# Fitting a minibinder to a YafQ family toxin

The surface this 94-residue minibinder covered was a mostly helical patch near the N-terminus of the type II toxin-antitoxin system YafQ family toxin from Muribacter muris. All structures and binding effects here were computed, not measured, and may be mistaken.

Target sequence: MKGIAPTKDFKRDCAKLGVEIITSKEWGEVFSCLRQGQALPVQYKDHALKNSLRGYRDCHIFSDLVLIYKIENNILYLIRVSSHSDIFG

Starting binder: QVSFSDITAEALREIIENLANARRFPNPDERFTLVLALGEYFYKNSPDERSRRKVQRMFRKLMRNFDDDDDDDDDIDEDLAELVRVLLAAAAAQ

Here is the predicted structure of the unmutated complex.
């Protein structure tokens, strides 16, 4: 990637999640793959979003922890990292 | 496969030199991105329980500062430099 662009909402989400998440194996694997432009392992259920969220992607770091991101012009945009209900509810 | 597990201690020493020479990250998002990268490095290179708990407290302090509206960028850079130094010392002890 040419760069990584976390949003203010993403930074706020990270602060709420705490250190256990950002030092976890699952987060480390997902972030490593995304920053390098590599495909995510199947277990993270990475997929494109539709309709009003077209252009964004969703993957599951844990079963109830979702990362919303976008890759555009070789920039990784980190949009949200929170529970499904917090993002979609 | 390329990950921060491939990042050498030399990369971390370069970061410390940049901060020590009053060379700040030009973009606040680069500071946050560095915190995320250090989290990945930590997960792959955790040396012992005492060092791990110290490092996790330092991450917790950094994460609070990114959420605080009255953040001082100098405080964040000082906390980042200290975290990098602790991670380098832990890696050298192995």
């Amino acid at each position: 990637m040419k760069g990584i662009a976390p949003t203010k909402d993403f930074k706020r989400d990270c602060a709420k999640l705490g250190v256990e998440i950002i030092t976890s194996k699952e987060w480390g694997e997902v972030f490593s793959c995304l920053r390098q432009g590599q495909a995510l392992p199947v277990q993270y259920k990475d997929h494109a979003l539709k309709n009003s969220l077209r252009g964004y992607r969703d993957c599951h770091i844990f079963s109830d922890l979702v990362l919303i991101y976008k890759i555009e012009n070789n920039i990784l945009y980190l949009i949200r990292v929170s529970s499904h209900s917090d993002i979609f509810g | 496969q390329v990950s921060f597990s491939d990042i050498t201690a030399e990369a971390l020493r370069e970061i410390i030199e940049n901060l020590a020479n009053a060379r700040r990250f030009p973009n606040p998002d680069e500071r946050f991105t560095l915190v995320l990268a250090l989290g990945e490095y930590f997960y792959k290179n955790s040396p012992d329980e005492r060092s791990r708990r110290k490092v996790q407290r330092m991450f917790r302090k950094l994460m609070r500062n990114f959420d605080d509206d009255d953040d001082d960028d100098d405080d964040i850079d000082e906390d980042l430099a200290e975290l990098v130094r602790v991670l380098l010392a832990a890696a050298a002890a192995q």

Binder helix 2 laid Phe32 and Leu36 against a hydrophobic stretch that included target Phe10, Cys14 and Phe31, while binder Glu40 reached target Ser32 and Arg35. Helix 3 covered target Val19 and Ile22. Each variant was built on and compared with the parent, meaning the best design so far, and its mutations were kept only if it became the new parent.

## Helices 2 and 3 across the target face

Computationally, the binder carrying Glu40 to Asp and Tyr43 to Lys bound less well than the parent. Glu40 had made a hydrogen bond to target Ser32 and a salt bridge to Arg35, while Tyr43 lay on target Ser24, Lys25 and Gly28. The shorter Asp may have lacked the reach, but the variant could not be placed reliably.

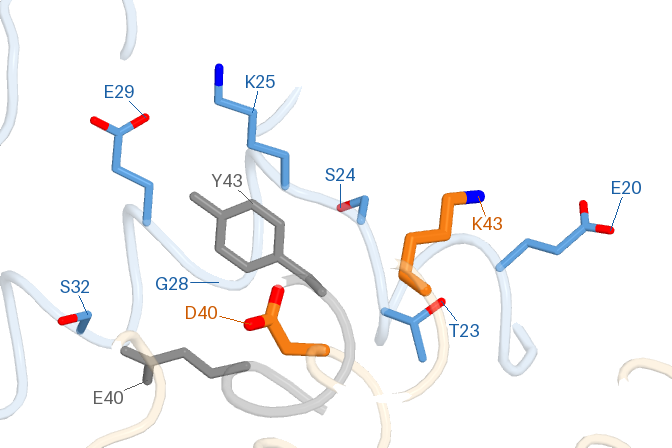
Glu40 to Asp and Tyr43 to Lys, with old side chains gray, new ones orange and target residues, including Lys25, Gly28 and Ser32, blue. Here and below, any dashes link polar atoms that lie close in one sampled model; the text goes by what most predictions agree on, which may be fewer bonds.

Given Phe32 to Asp and Gln56 to Val, predicted binding dropped. Phe32 had nestled among target Pro6, Phe10, Lys11 and Cys14, and Gln56 had rested on target Val19. No dependable arrangement emerged, although burying a carboxylate in place of an aromatic ring would plausibly be costly.

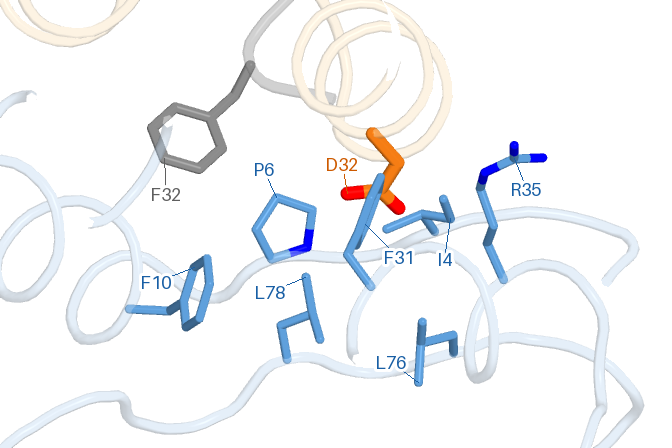
Phe32 to Asp, overlaid on the earlier design's pose, near target Ile4, Pro6, Phe10 and Phe31.

The Phe42 to Arg and Met63 to Glu variant showed poorer modelled binding. Phe42 had covered target Thr23, and Met63 had met target Cys14 and Ile22. Charging both nonpolar contacts probably hurt, but the new complex was too uncertain to show how.

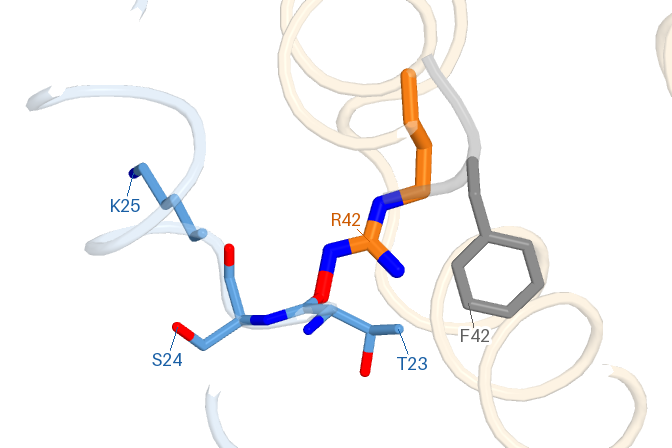
Phe42 to Arg beside target Thr23, Ser24 and Lys25.

With Asn18 to Asp and Gly39 to Ala in place, the binder was predicted to outbind the parent by a wide margin, and it became the new parent. Position 18, in helix 1, had no lasting target contact either way. Gly39 had grazed target Ile22 and Thr23, and Ala39 grazed only Ile22. The binder shifted, gaining a backbone hydrogen bond from its Ile7 to target Arg35 while Leu36 left target Trp27. Alanine may have steadied helix 2, though neither mutation was tested alone.

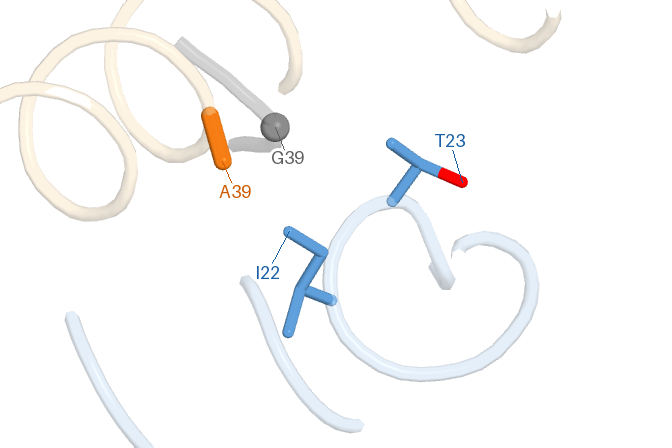
Gly39 to Ala opposite target Ile22 and Thr23.

Under Phe32 to Ala and Phe42 to Gln, computed affinity moved downward. Ala32 kept target Lys11 but gave up Pro6, Phe10 and Cys14, and Gln42 only brushed target Thr23. Gains elsewhere, including a salt bridge from binder Asp29 to target Lys11, apparently could not replace the two rings.

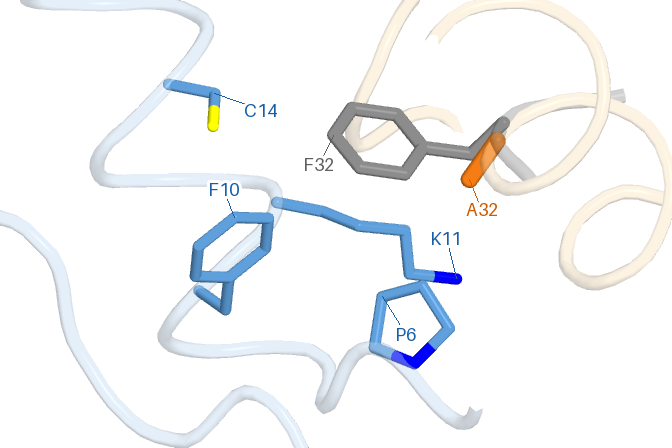
Phe32 to Ala among target Pro6, Phe10, Lys11 and Cys14.

In the calculations, the binder carrying Glu40 to Leu and Tyr43 to Phe compared unfavorably with the parent. Leu40 still lay against target Phe31, Ser32 and Arg35, but could make neither the hydrogen bond nor the salt bridge. Phe43 kept target Lys25 and Gly28 and lost Glu29. This suggested that packing alone was not enough on this polar patch.

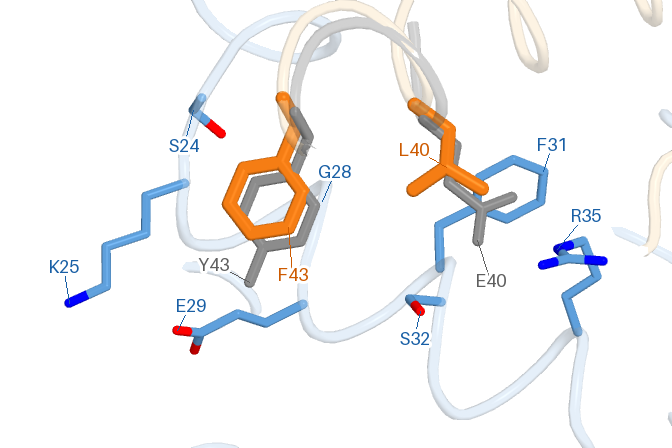
Glu40 to Leu and Tyr43 to Phe along target Lys25, Gly28, Ser32 and Arg35.

Given Ala39 to Leu and Glu40 to Lys, expected binding fell steeply. The binder sat differently, with Lys40 on target Ile22 and Thr23 and Leu39 skimming target Val19 and Ile22. Repulsion from target Arg35, extra bulk at position 39, or both could have displaced it.

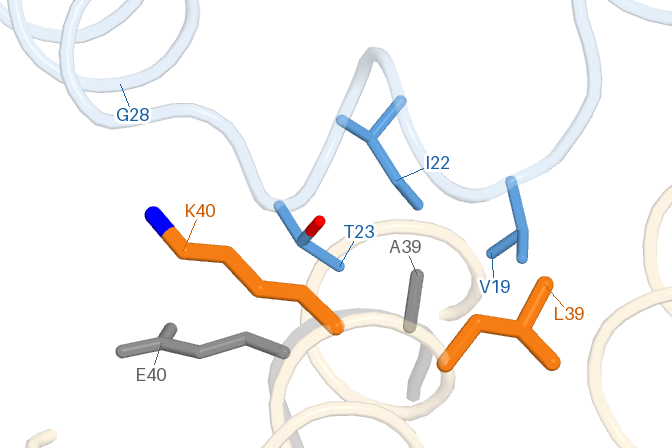
Glu40 to Lys and Ala39 to Leu, with the old binder overlaid on the new pose, near target Val19, Ile22 and Thr23.

The Ala37 to Gln and Tyr43 to Ser variant showed better predicted binding and took over as parent. Ala37 had made no stable contact, whereas Gln37 reached target Phe31. Ser43 only brushed the region the tyrosine had covered, and binder Phe4 settled on target Lys2, Gly3 and Ile4. The added packing may have outweighed the losses, which included binder Ile7's hydrogen bond.

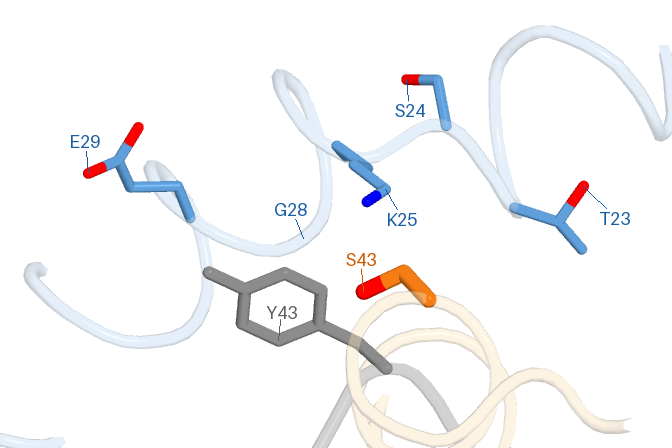
Tyr43 to Ser near target Ser24, Lys25, Gly28 and Glu29.

With Phe32 to Trp and Phe42 to Gln in place, the modelled binder underperformed the parent. Trp32 held target Lys11 and Cys14 but lost Pro6 and Phe10, so the larger ring seemed a poorer fit. Gln42 again loosened the contact with target Thr23.

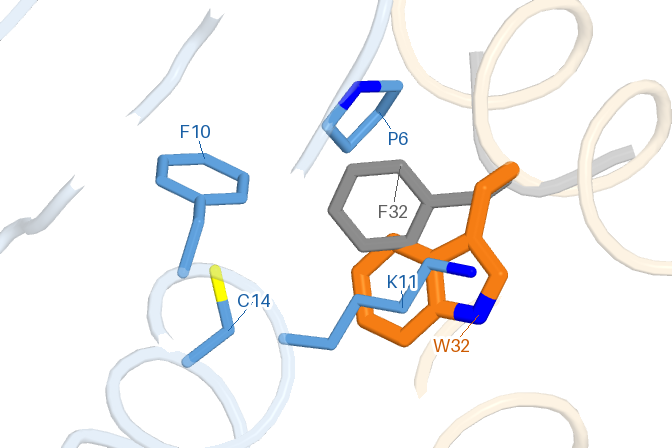
Phe32 to Trp among target Pro6, Phe10, Lys11 and Cys14.

## The rim and the binder's loops

Under Pro28 to Glu and Lys44 to Leu, at opposite ends of helix 2, predicted affinity moved sharply downward. Glu28 lost proline's faint touch on target Lys11. Leu44 escaped lysine's like-charge encounter with target Arg35, but traded a hydrogen bond to target Ser32 for packing on Gly28 and Glu29. Binder Phe4 also left the target's N-terminus. Those losses may have counted, as may removing a proline suited to starting a helix.

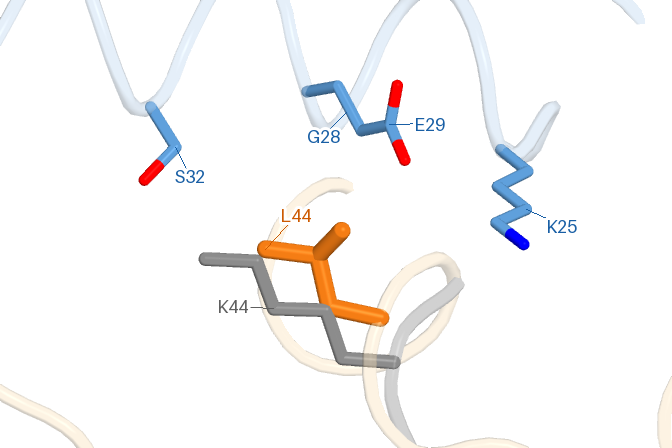
Lys44 to Leu beside target Gly28, Glu29 and Ser32.

Computationally, the binder carrying Phe4 to Leu and Met63 to Leu bound comparably to the parent, which stayed. Leu4, in the N-terminal loop, swapped target Gly3 for Met1 and kept the backbone hydrogen bond to target Arg35. Leu63 held target Ile22 while exchanging Gly18 and Val19 for Cys14. Both sites seemed to accept another hydrophobic residue.

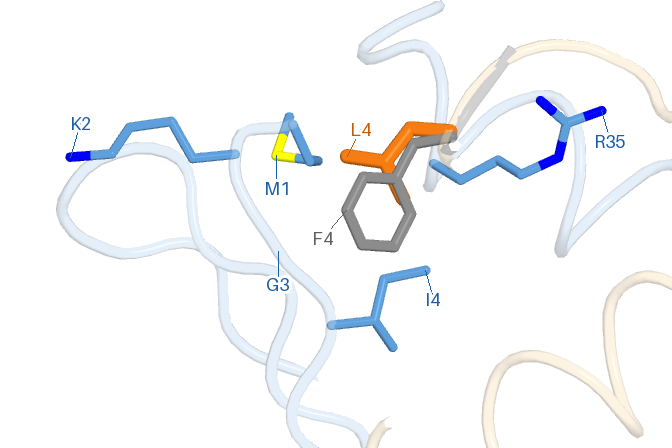
Phe4 to Leu near target Met1, Lys2, Ile4 and Arg35.

Given Ser3 to Ile and Asn45 to Gln, predicted binding rose, making this variant the parent. Neither loop position had held a steady contact before. Now Ile3 grazed target Ile4 and Gln45 grazed target Lys25, while binder Phe4 lost its packing. These contacts did not explain the gain.

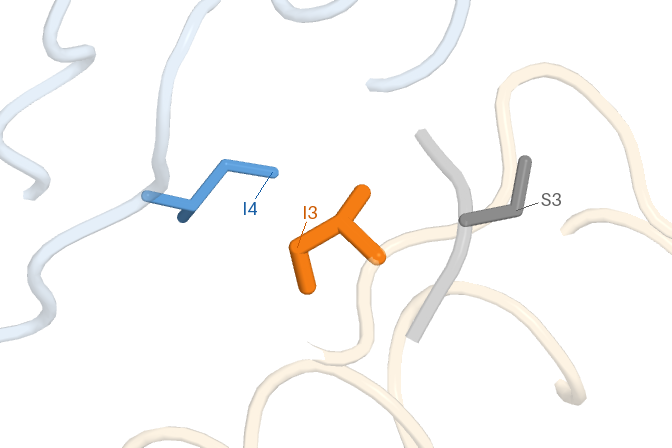
Ser3 to Ile next to target Ile4.

The Phe4 to Tyr and Ser5 to Asp variant showed essentially unchanged computed binding and was not kept. Either ring at position 4 only brushed target Arg35. Position 5 bonded to that arginine through the backbone, which probably made its side chain less important.

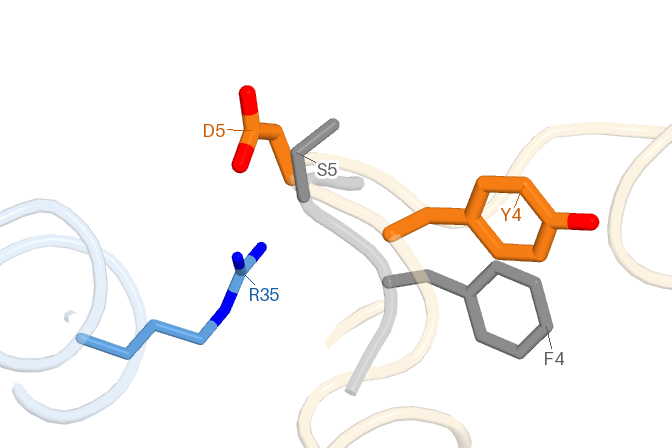
Ser5 to Asp and Phe4 to Tyr beside target Arg35.

With Gln56 to Arg and Val86 to Ala in place, the binder was predicted to match the parent, so neither was carried forward. Arg56 reproduced glutamine's packing on target Val19 and hydrogen bond to Thr23, as a long polar side chain can. Position 86, in helix 4, stayed out of the interface.

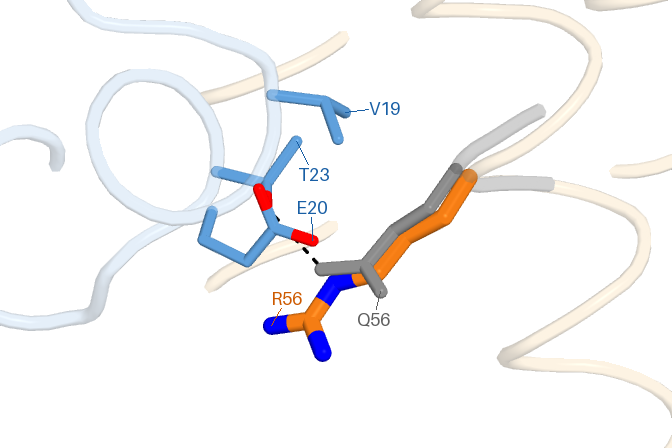
Gln56 to Arg near target Val19, Glu20 and Thr23.

## The middle of helix 2 and its neighbors

Under Gln37 to Ser and Ala39 to Ile, modelled affinity dropped a long way. Ser37 scarcely reached target Phe31, where glutamine had packed. Ile39 met target Ile22 as alanine had, but binder Glu40 came off target Gly28. A branched residue may have been awkward where the helices approached closely.

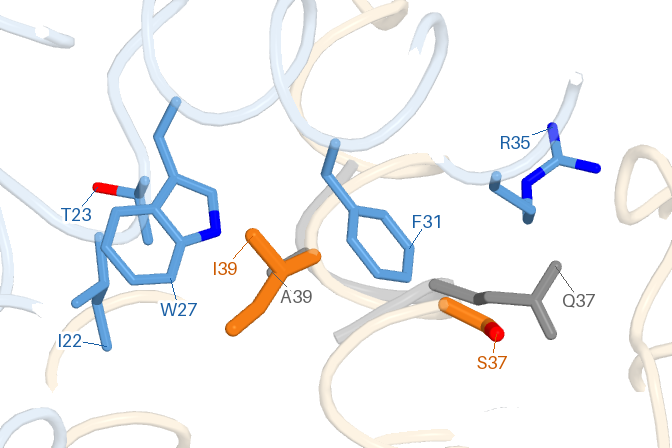
Ala39 to Ile and Gln37 to Ser facing target Ile22, Trp27 and Phe31.

In the calculations, the binder carrying Glu40 to Trp and Phe59 to Tyr bound far less well than the parent. Trp40 retained only target Gly28, forfeiting both polar bonds, and Tyr59 kept target Val19 but traded Thr23 for Ile22. The binder shifted and lost the backbone hydrogen bonds from its Ser5 and Ser43, probably compounding the damage.

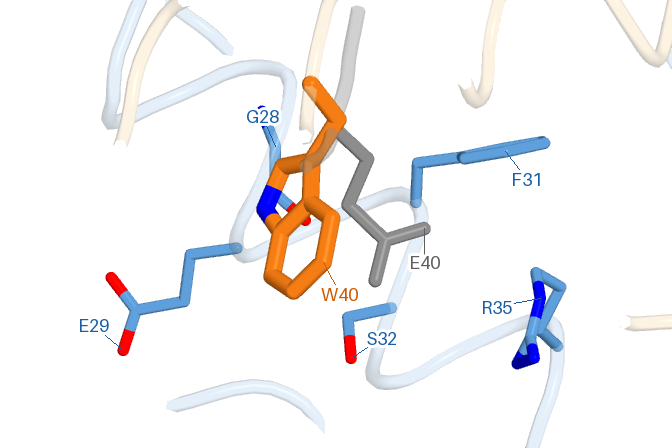
Glu40 to Trp near target Gly28, Phe31, Ser32 and Arg35.

Given Ala39 to Thr and Phe59 to Ala, expected binding fell heavily. Thr39 added a hydrogen bond to the backbone of target Ile22 and packing on Thr23. Ala59, however, barely reached target Val19 and lost Thr23, while binder Gln37 and Phe42 lost their packing. The new bond apparently could not pay for so much lost contact.

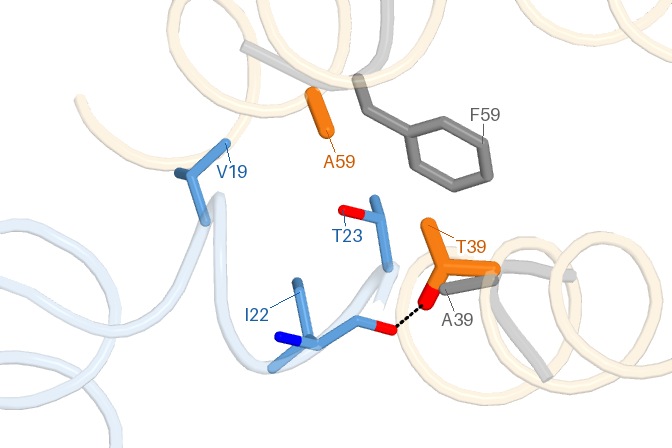
Ala39 to Thr and Phe59 to Ala around target Val19, Ile22 and Thr23.

The Glu40 to Arg and Gln45 to Arg variant showed much poorer predicted binding. Arg40 still hydrogen-bonded to target Ser32, but put a positive charge beside target Arg35 where the salt bridge had been. Arg45 lost the light touch on target Lys25. Charge reversal was the likelier cause, in line with the earlier lysine at position 40.

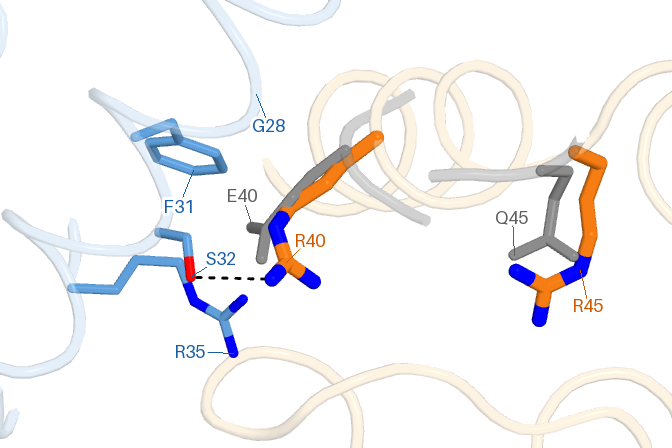
Glu40 to Arg and Gln45 to Arg with target Gly28, Phe31, Ser32 and Arg35.

With Gln1 to Tyr and Phe32 to Trp in place, the binder was predicted to fall far short of the parent. Position 1 made no lasting contact either way. Trp32 kept target Pro6, Lys11 and Cys14 but again lost Phe10, and binder Asp29 slipped off target Pro6. That pointed to an oversized ring, though the contact changes were modest for so large a drop.

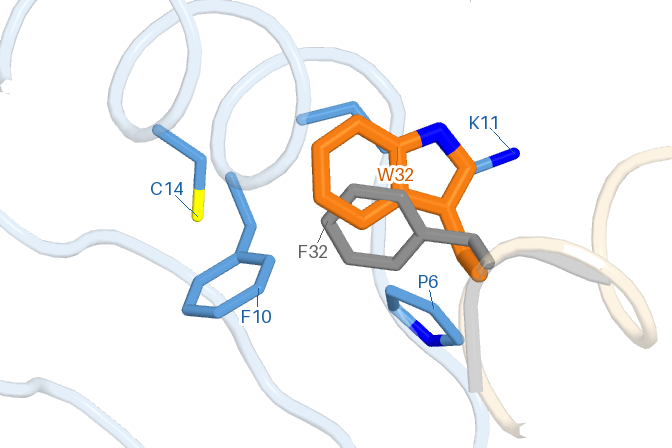
Phe32 to Trp against target Pro6, Phe10, Lys11 and Cys14.

## The interface as a whole

The best design carried Ser3 to Ile, Asn18 to Asp, Ala37 to Gln, Gly39 to Ala, Tyr43 to Ser and Asn45 to Gln. It had a confidently modelled interface and was predicted to bind far better than the start.

Final binder: QVIFSDITAEALREIIEDLANARRFPNPDERFTLVLQLAEYFSKQSPDERSRRKVQRMFRKLMRNFDDDDDDDDDIDEDLAELVRVLLAAAAAQ

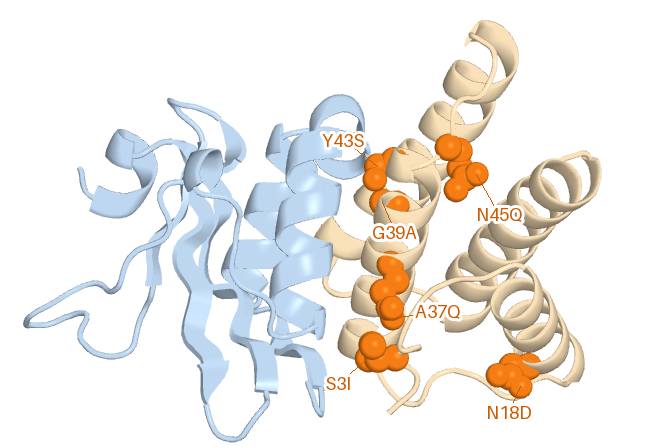
The final complex, with the target pale blue, the binder pale orange and side chains that differ from the start as orange spheres.

Because mutations came in pairs, preferences at single positions remained inferences. On binder helix 2, the predictions favored Phe32 against target Phe10 and Cys14, and Glu40 bridging target Ser32 and Arg35. Every variant replacing either did worse. They also favored a small Ala39 facing target Ile22, a Gln37 long enough to join binder Leu36 on target Phe31, and Phe42 over target Thr23. Position 43 did not need a ring.

On helix 3, they favored Phe59 over target Val19 and Thr23, a hydrophobic Met or Leu at 63, and a long polar Gln or Arg at 56. The changes to avoid, by these predictions, were charges on the hydrophobic contacts, a smaller or larger residue at 32, bulk or branching at 39, and any replacement of Glu40, particularly a positive charge facing target Arg35.